Interviewer: A histidine sits on a strand of our target, Tubby C 2 from Peptoniphilaceae, with acidic residues nearby. We have a nanobody to set against that site.

The target sequence is: MKTLYAKQKVFKLEDHYPITDGDEQAVYQVDQNLKIFGYEVHVSHADGTPAFVVTQELMHFLPTFHVDFENGERMTIKSRISFLKKKIDVEYSDSNLLITGDVWDWDFAIQEGEREVASVTRKFLTWGDTFTLEIFDDDYSDVAVAAMIVIDRLLDIEESAN

The starting nanobody is: QVQLQESGGGLVQAGGSLRLSCAASGSILSDNSAGWYRQAPGKQREFVAISRNGKTYYAGSVKGRFTISRDNAKNTVYLQMNSLEPEDTAVYYCNVYAEYRFYWGQGTQVTVSA

In silico complex, binder last:
Amino acid sequence: MKTLYAKQKVFKLEDHYPITDGDEQAVYQVDQNLKIFGYEVHVSHADGTPAFVVTQELMHFLPTFHVDFENGERMTIKSRISFLKKKIDVEYSDSNLLITGDVWDWDFAIQEGEREVASVTRKFLTWGDTFTLEIFDDDYSDVAVAAMIVIDRLLDIEESAN
Amino acid sequence: QVQLQESGGGLVQAGGSLRLSCAASGSILSDNSAGWYRQAPGKQREFVAISRNGKTYYAGSVKGRFTISRDNAKNTVYLQMNSLEPEDTAVYYCNVYAEYRFYWGQGTQVTVSA
């Protein structure tokens, strides 16, 4: 079990930013690729080794995101965020995960069946919001970070549509 | 599917230079992530250099001595290694993210003698 932090202010303004532990030590490094016609985020571990890449597949009715992990596995999220939809399906390897809870308020969990493998909450601090990611199963650390990045992008899409 | 072919490794004396090449069999877009990693015997693989989105990043231990570059016309990524030291001895691997997948080369041995 470990806790990771991402500062929302830096997350929105920086092309390159860390996701840190409780001692402010980098655990992941995130590099955004702000293309006019696409969405592509590269994530590496703190030592520089590749972890995964998040991309948006365009020309779909539902926003569609893929996460390509260094080990060759792929995660896919096809969804919109709405107040009526309480669960988001996550295709991962040979199984499905679920994102459950209140995505709009940044209070949600990632589940494998009935087992909660991670949770994400937003914490308000003086200089800006911080995302707190609780990893209950360390094997899902990359998955949880990737899911958080996708949810942030999905919320941006919904805010732009309003 | 992309295949990577590394070359340019070998034996060199301390203070010397080598240039590693990583040629890809498929098209590598100019903004694709491409990088170099190394693994010494008994150690974990470590980051050396990466080129992504027109930016370059280096491990602290090689900054100022190594330079990553690309030749998009030849679909090739290079690592120029100057002022080599015995601790640079390792198998060097090329890594590319292209066509929605990570690809690794087979590695090329670099040995730096005192």

How do they meet?

Designer: All structures and outcomes here come from computation, with nothing measured at the bench. Numbering runs sequentially along each chain, not by an antibody scheme. That histidine is the target's His42. The nanobody's CDR2 faces it and the target's Asp15, Asp31 and Asn33, while CDR3 and part of the framework cover the target's Pro50, Val53 and their neighbours. Each mutant is compared with the parent sequence, meaning the best design so far.

Interviewer: In CDR1, Ser33 grazes the target's His42. In CDR3, Phe102 lies against the target's Pro50, Phe52, Val53, Phe69 and Glu70. Can I order Ser33Arg with Phe102Tyr without worrying about losing binding?

Designer: No, predicted binding drops sharply. Arg33 rests on His42, but Tyr102 loses Phe52, and the nanobody's Arg52 no longer lies against the target's Asp31. A hydroxyl may suit that greasy patch poorly, or the new arginine may disturb Arg52.

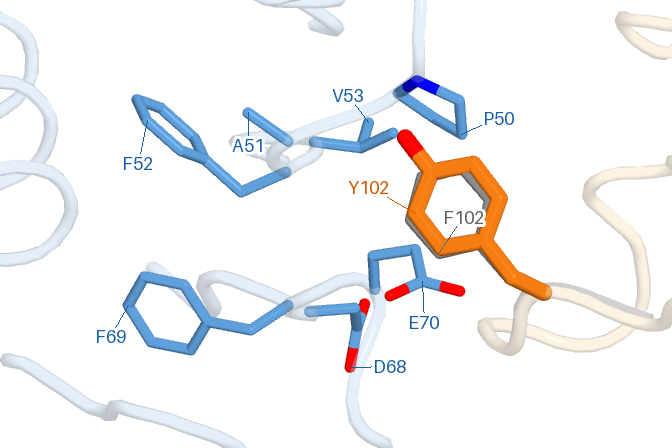
Phe102Tyr near the target's Pro50, Phe52, Val53 and Phe69, with the old side chain gray, the new one orange and target residues blue. In every panel, a dashed line is a polar contact in that particular model; the text follows the consensus of the predictions, so the two can differ.

Interviewer: Arg52 in CDR2 touches the target's His42 and forms a salt bridge with its Asp31. Tyr97 in CDR3 touches His42 and Val53 and hydrogen-bonds to Asp68. Is Arg52Leu with Tyr97Lys a gain-of-affinity combination?

Designer: No, predicted affinity falls steeply, and the mutant has no reliable placement on the target. A salt bridge and an aromatic contact go together, so either loss could be responsible.

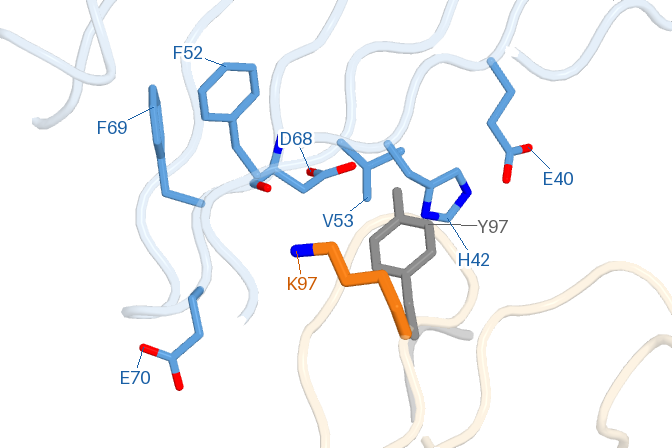
Tyr97Lys laid onto the parent's pose, near the target's His42, Val53 and Asp68.

Interviewer: Asn53 in CDR2 touches the target's Asn33, and Phe102 has its hydrophobic patch. Is the effect of Asn53Tyr with Phe102Leu positive, negative, or null?

Designer: Strongly negative in the prediction, with no convincing complex. Leucine may cover that patch less well than a flat ring, but I can't judge Tyr53 separately.

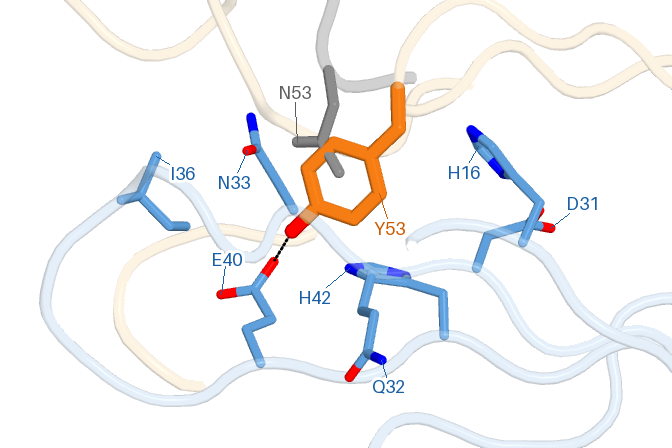
Asn53Tyr near the target's Asp31, Asn33, Glu40 and His42.

Interviewer: The nanobody's own Asp31, in CDR1, makes no lasting target contact. How's binding affected by Asp31Asn with Phe102Ser, which replaces that same ring?

Designer: Very negatively, by the model, which cannot settle on a binding mode. I suspect the serine, since a small polar group would leave the patch bare, though the mutations aren't separated.

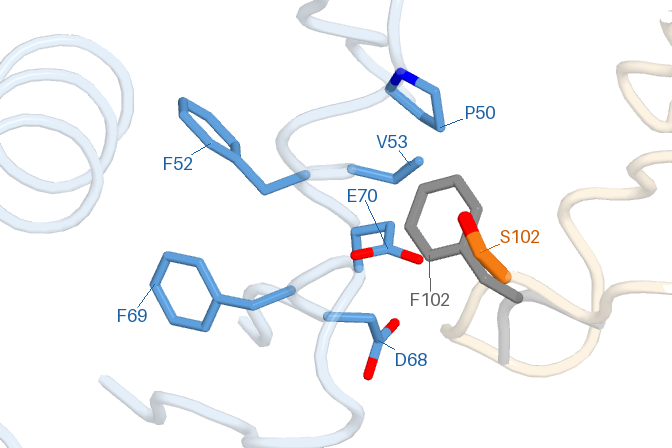
Phe102Ser laid onto the parent's pose, near the target's Pro50, Phe52, Val53 and Phe69.

Interviewer: Asn95, at the base of CDR3, only brushes the target's Pro50. Would Asn95Tyr be considered an affinity-maturing change?

Designer: No, it badly erodes predicted affinity and leaves the docking uncertain. So light a contact doesn't explain that. Perhaps a ring has no room here, since the nanobody's Tyr37, Phe102 and Trp104 already surround Pro50.

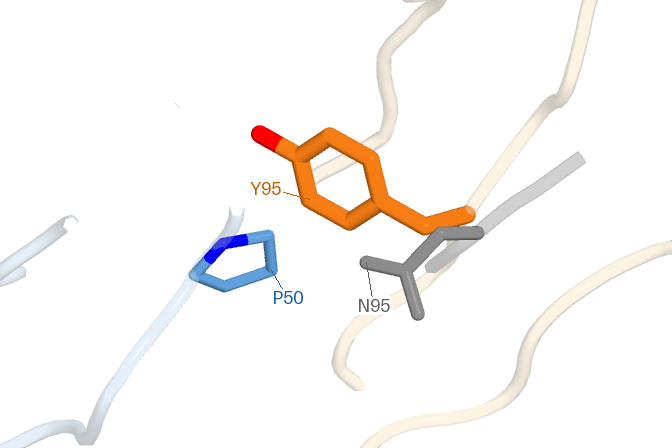
Asn95Tyr beside the target's Pro50.

Interviewer: Ser33 just reaches the target's His42, and Tyr97 hydrogen-bonds to its Asp68. Can I safely order Ser33Glu with Tyr97Phe?

Designer: No, binding is expected to drop. Glu33 gains a hydrogen bond to His42. Phe97 still touches Val53 and Asp68 but loses the hydrogen bond and the His42 contact. The missing hydroxyl could be the cost, as could adding an acid near an acidic surface.

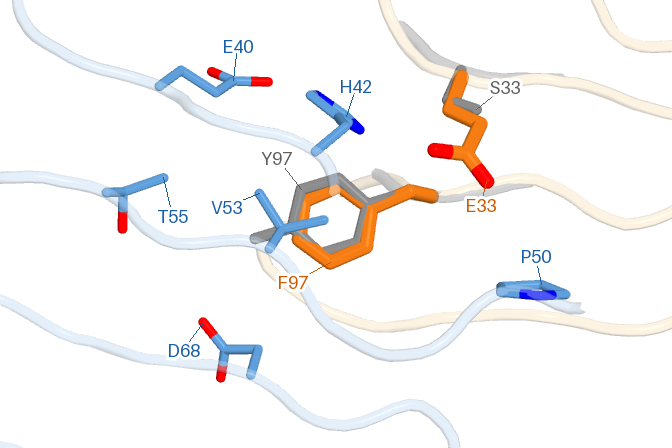
Tyr97Phe and Ser33Glu near the target's Glu40, His42, Val53 and Asp68.

Interviewer: Take Tyr97 alone, with its contacts to the target's His42, Val53 and Asp68. Is Tyr97Ile a gain-of-affinity substitution?

Designer: No, computed affinity is far lower, and no dependable pose emerges. This mutation isolates the position. Hydrophobicity apparently isn't enough, and the site probably wants the ring's reach and its hydroxyl.

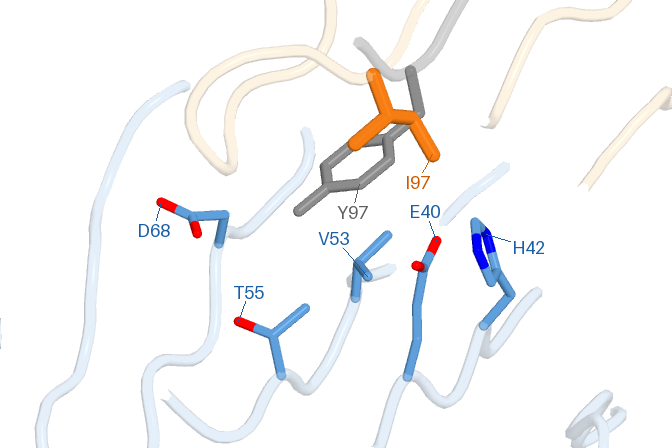
Tyr97Ile near the target's His42, Val53 and Asp68.

Interviewer: The nanobody's Asp31 has no stable partner, and its Asn53 touches the target's Asn33. Is the effect of Asp31Leu with Asn53Lys positive, negative, or null?

Designer: Positive, as predicted, and this becomes the parent sequence. Leu31 still makes no lasting contact, while Lys53 lies against the target's Ile36. The nanobody's Asn32 gains a hydrogen bond to Glu40, though Tyr97 loses touch with His42. Removing an acid and adding a base may suit this acidic face, but neither mutation can claim the credit alone.

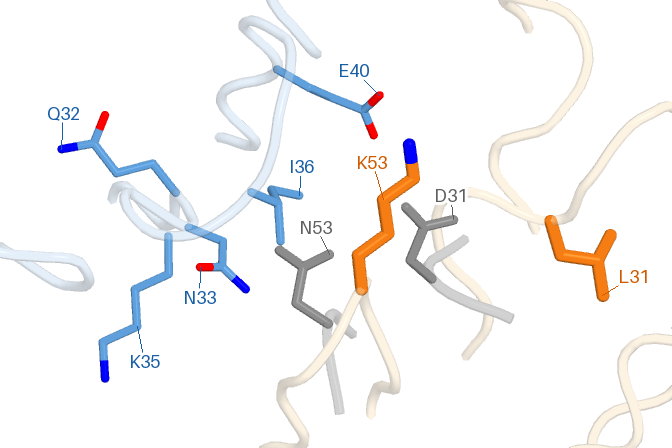
Asn53Lys and Asp31Leu near the target's Asn33, Ile36 and Glu40.

Interviewer: Lys55 in CDR2 touches the target's Asn33 and forms a salt bridge with its Asp15. How's binding affected by Lys55Arg?

Designer: It isn't, really, in the prediction, so the parent stays. Arg55 bridges to both Asp15 and Asp31 of the target but lets go of Asn33. The charge is unchanged, which may be what matters most.

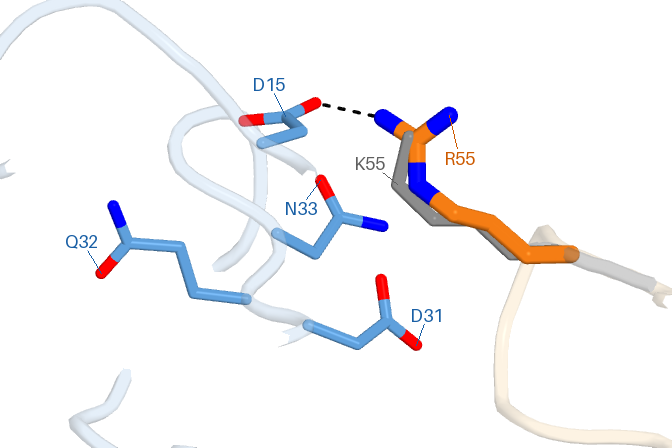
Lys55Arg near the target's Asp15, Asp31 and Asn33.

Interviewer: Asn32 in CDR1 hydrogen-bonds to the target's Glu40, and Lys55 pairs with its Asp15. Would Asn32Arg with Lys55Arg be considered affinity-maturing?

Designer: No, predicted affinity stays about flat, and we keep the parent. Arg32 forms a salt bridge with Glu40. Arg55 reaches both target aspartates and the backbone of Gln32. These contacts look favorable and don't explain the lack of gain.

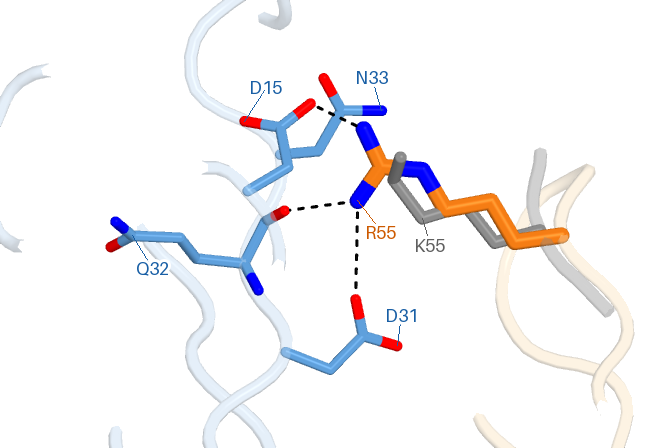
Lys55Arg near the target's Asp15, Asp31, Gln32 and Asn33.

Interviewer: Arg52 pairs with the target's Asp31, and Phe102 covers the patch around its Val53. Can I order Arg52Gln with Phe102Thr without risking binding?

Designer: No, binding likely drops a long way, as the model finds no trustworthy arrangement. Glutamine lacks the charge and threonine lacks the ring, and either might explain it.

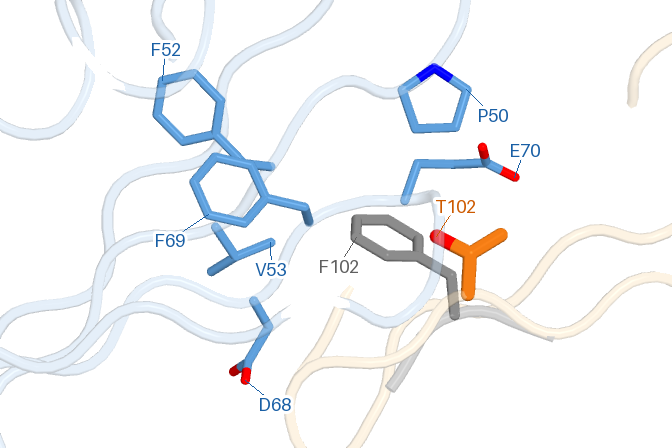
Phe102Thr laid onto the parent's pose, near the target's Pro50, Phe52, Val53 and Phe69.

Interviewer: Lys53 rests against the target's Ile36. Is Lys53Phe a gain-of-affinity substitution?

Designer: Yes, predicted affinity improves, giving a new parent sequence. Phe53 lies across the target's Asp31, Gln32, Asn33, Glu40 and His42. The nanobody's Arg52 gains a hydrogen bond to Ser44, and its Tyr57 gains one to His16. These target residues are polar, but their carbon atoms and the histidine ring can support an aromatic side chain. That broad fit seems to outweigh the lost charge.

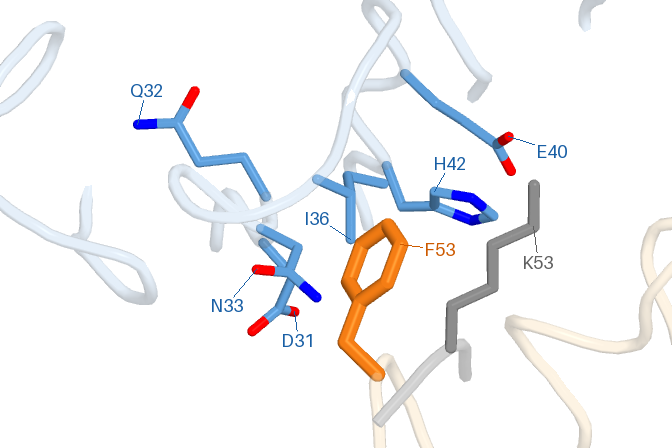
Lys53Phe near the target's Asp31, Gln32, Asn33, Ile36, Glu40 and His42.

Interviewer: Ser33 now rests on the target's His42, and Phe53 spans the surface beside it. Is the effect of Ser33Gln with Phe53Gln positive, negative, or null?

Designer: Negative, according to the prediction. Gln33 hydrogen-bonds to His42, and Gln53 to the backbone of Glu40. But Gln53 covers less of the target, and both Arg52 and Tyr97 lose contact with His42. The new hydrogen bonds may not repay the lost packing, though I can't divide the blame.

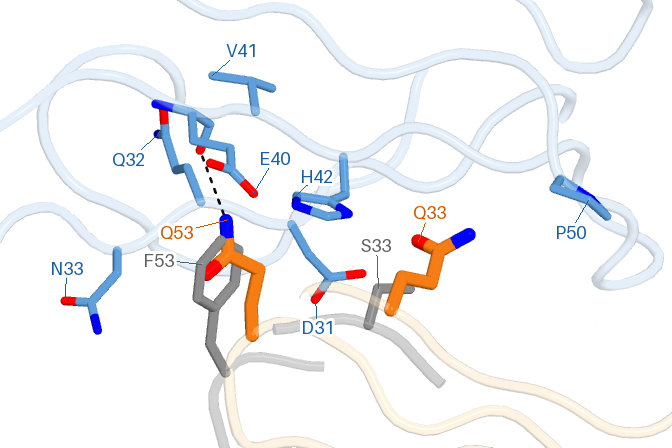
Phe53Gln and Ser33Gln near the target's Asp31, Glu40 and His42.

Interviewer: In this parent, Lys55 has just its salt bridge to the target's Asp15. How's binding affected by Lys55Arg here?

Designer: Hardly at all, the model says, so the parent stands. Arg55 adds a salt bridge to the target's Asp31 and hydrogen bonds to the backbone of Asp15 and Gln32. Exposed polar contacts compete with water, which may limit their value.

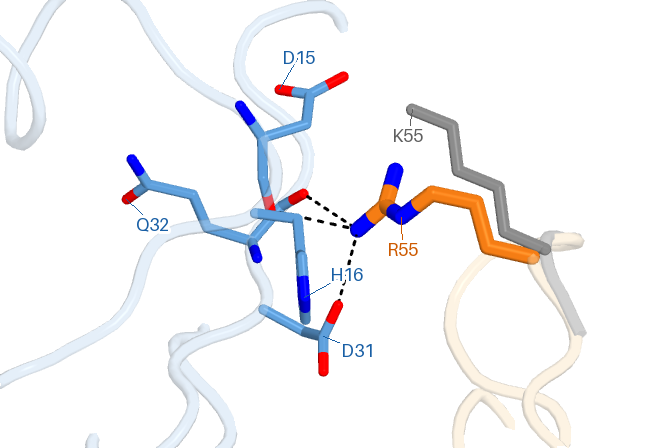
Lys55Arg near the target's Asp15, His16, Asp31 and Gln32.

Interviewer: Asn32 still hydrogen-bonds to the target's Glu40, and Lys55 still pairs with its Asp15. With Phe53 present, would Asn32Arg with Lys55Arg be considered affinity-maturing?

Designer: Yes, it matures predicted affinity and becomes the parent sequence. Arg32 forms a salt bridge with Glu40, and Arg55 bridges both target aspartates, although the hydrogen bonds to Ser44 and His16 disappear. Since Lys55Arg alone is neutral, Arg32 appears necessary, perhaps with help from Arg55. The same pair gives no gain alongside Lys53, so Phe53 may position the loops better, or leave less positive charge crowded together.

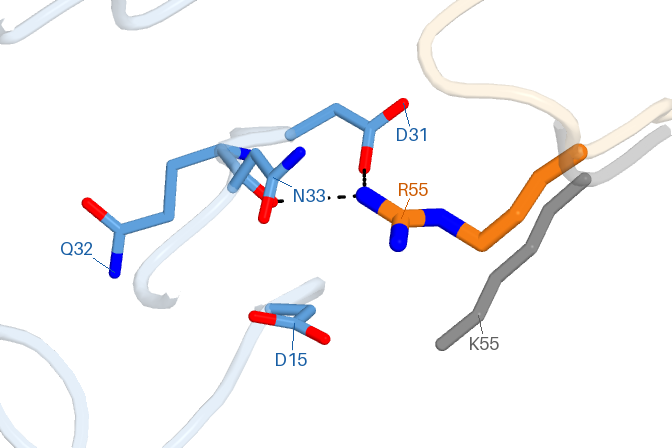
Lys55Arg near the target's Asp15, Asp31, Gln32 and Asn33.

Interviewer: Arg55 now holds the target's Asp15 and Asp31, while Tyr97 meets its His42, Val53 and Asp68. Can I order Arg55Phe with Tyr97Gly without worrying?

Designer: No, expect a large loss of binding, with no credible pose. Phenylalanine cannot form salt bridges, and glycine removes the tyrosine side chain entirely. Given Tyr97Ile, the glycine might be enough by itself.

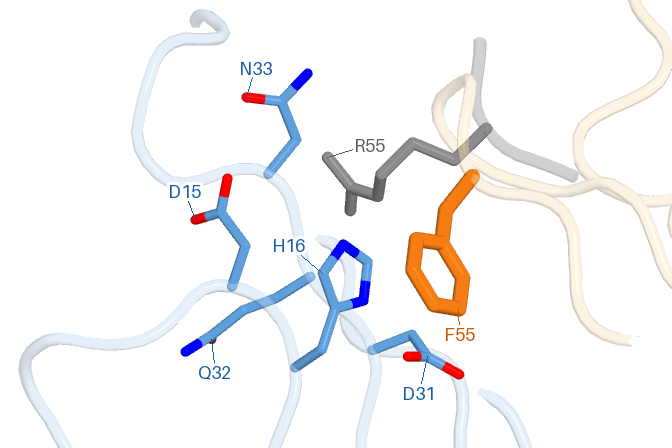
Arg55Phe near the target's Asp15, Asp31 and Gln32.

Interviewer: Phe53 lies beside the target's His42, and Phe102 against its Pro50, Phe52 and Val53. Is Phe53Asn with Phe102Leu a gain-of-affinity combination?

Designer: No, modelled affinity is much reduced, and the placement becomes unreliable. Two broad aromatic contacts are given up at once, and both losses probably matter.

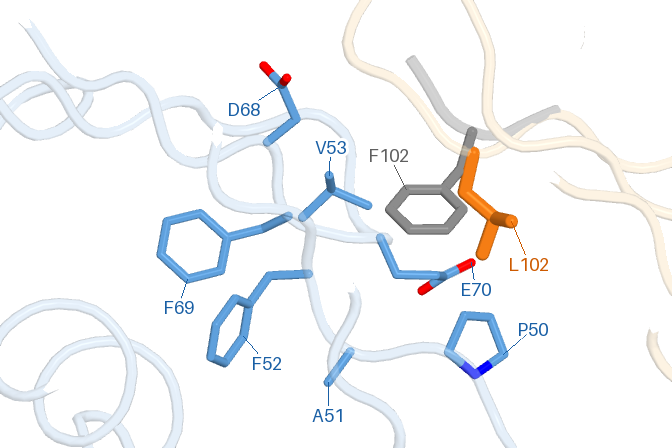
Phe102Leu laid onto the parent's pose, near the target's Pro50, Phe52, Val53 and Phe69.

Interviewer: Which design comes out best overall?

Designer: The one carrying Asp31Leu, Asn32Arg, Asn53Phe and Lys55Arg. Its predicted binding is far better than the starting nanobody's, and its interface is modelled with confidence.

Its sequence is: QVQLQESGGGLVQAGGSLRLSCAASGSILSLRSAGWYRQAPGKQREFVAISRFGRTYYAGSVKGRFTISRDNAKNTVYLQMNSLEPEDTAVYYCNVYAEYRFYWGQGTQVTVSA

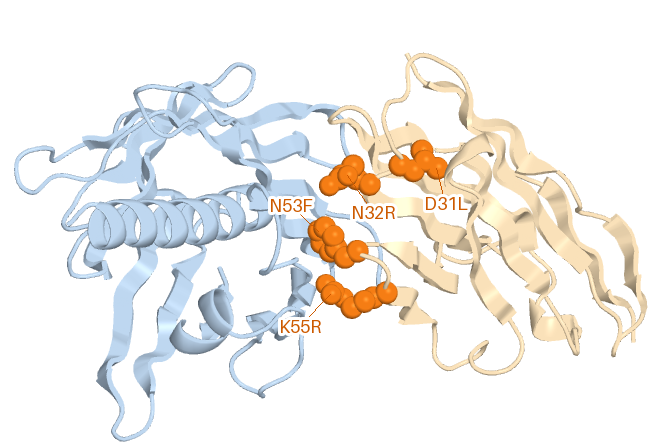
The whole final complex, with the target pale blue, the nanobody pale orange and side chains that differ from the start as orange spheres.

Interviewer: So what does this target want from a binder?

Designer: The predictions favor aromatic contacts combined with positive charges facing the target's acids. On the nanobody, that means Phe53 beside the target's His42, Tyr97 reaching Val53 and Asp68, and Phe102 on the patch of Pro50, Phe52, Val53 and Phe69. Framework residues Tyr37, Phe47 and Trp104 add contacts along the target's loop from Gly48 to Pro50. For charge, they favor Arg52 against the target's Asp31, a basic residue at 55 against its Asp15 and, with Phe53 and Arg55 present, Arg32 against its Glu40.

They argue against tyrosine at nanobody position 95 and against giving up Tyr97. Every mutant that replaces Arg52 or Phe102, or enlarges Ser33, also fares worse, though always with a second mutation, so those warnings are less certain. They also discourage trading a well-seated ring for extra hydrogen bonds.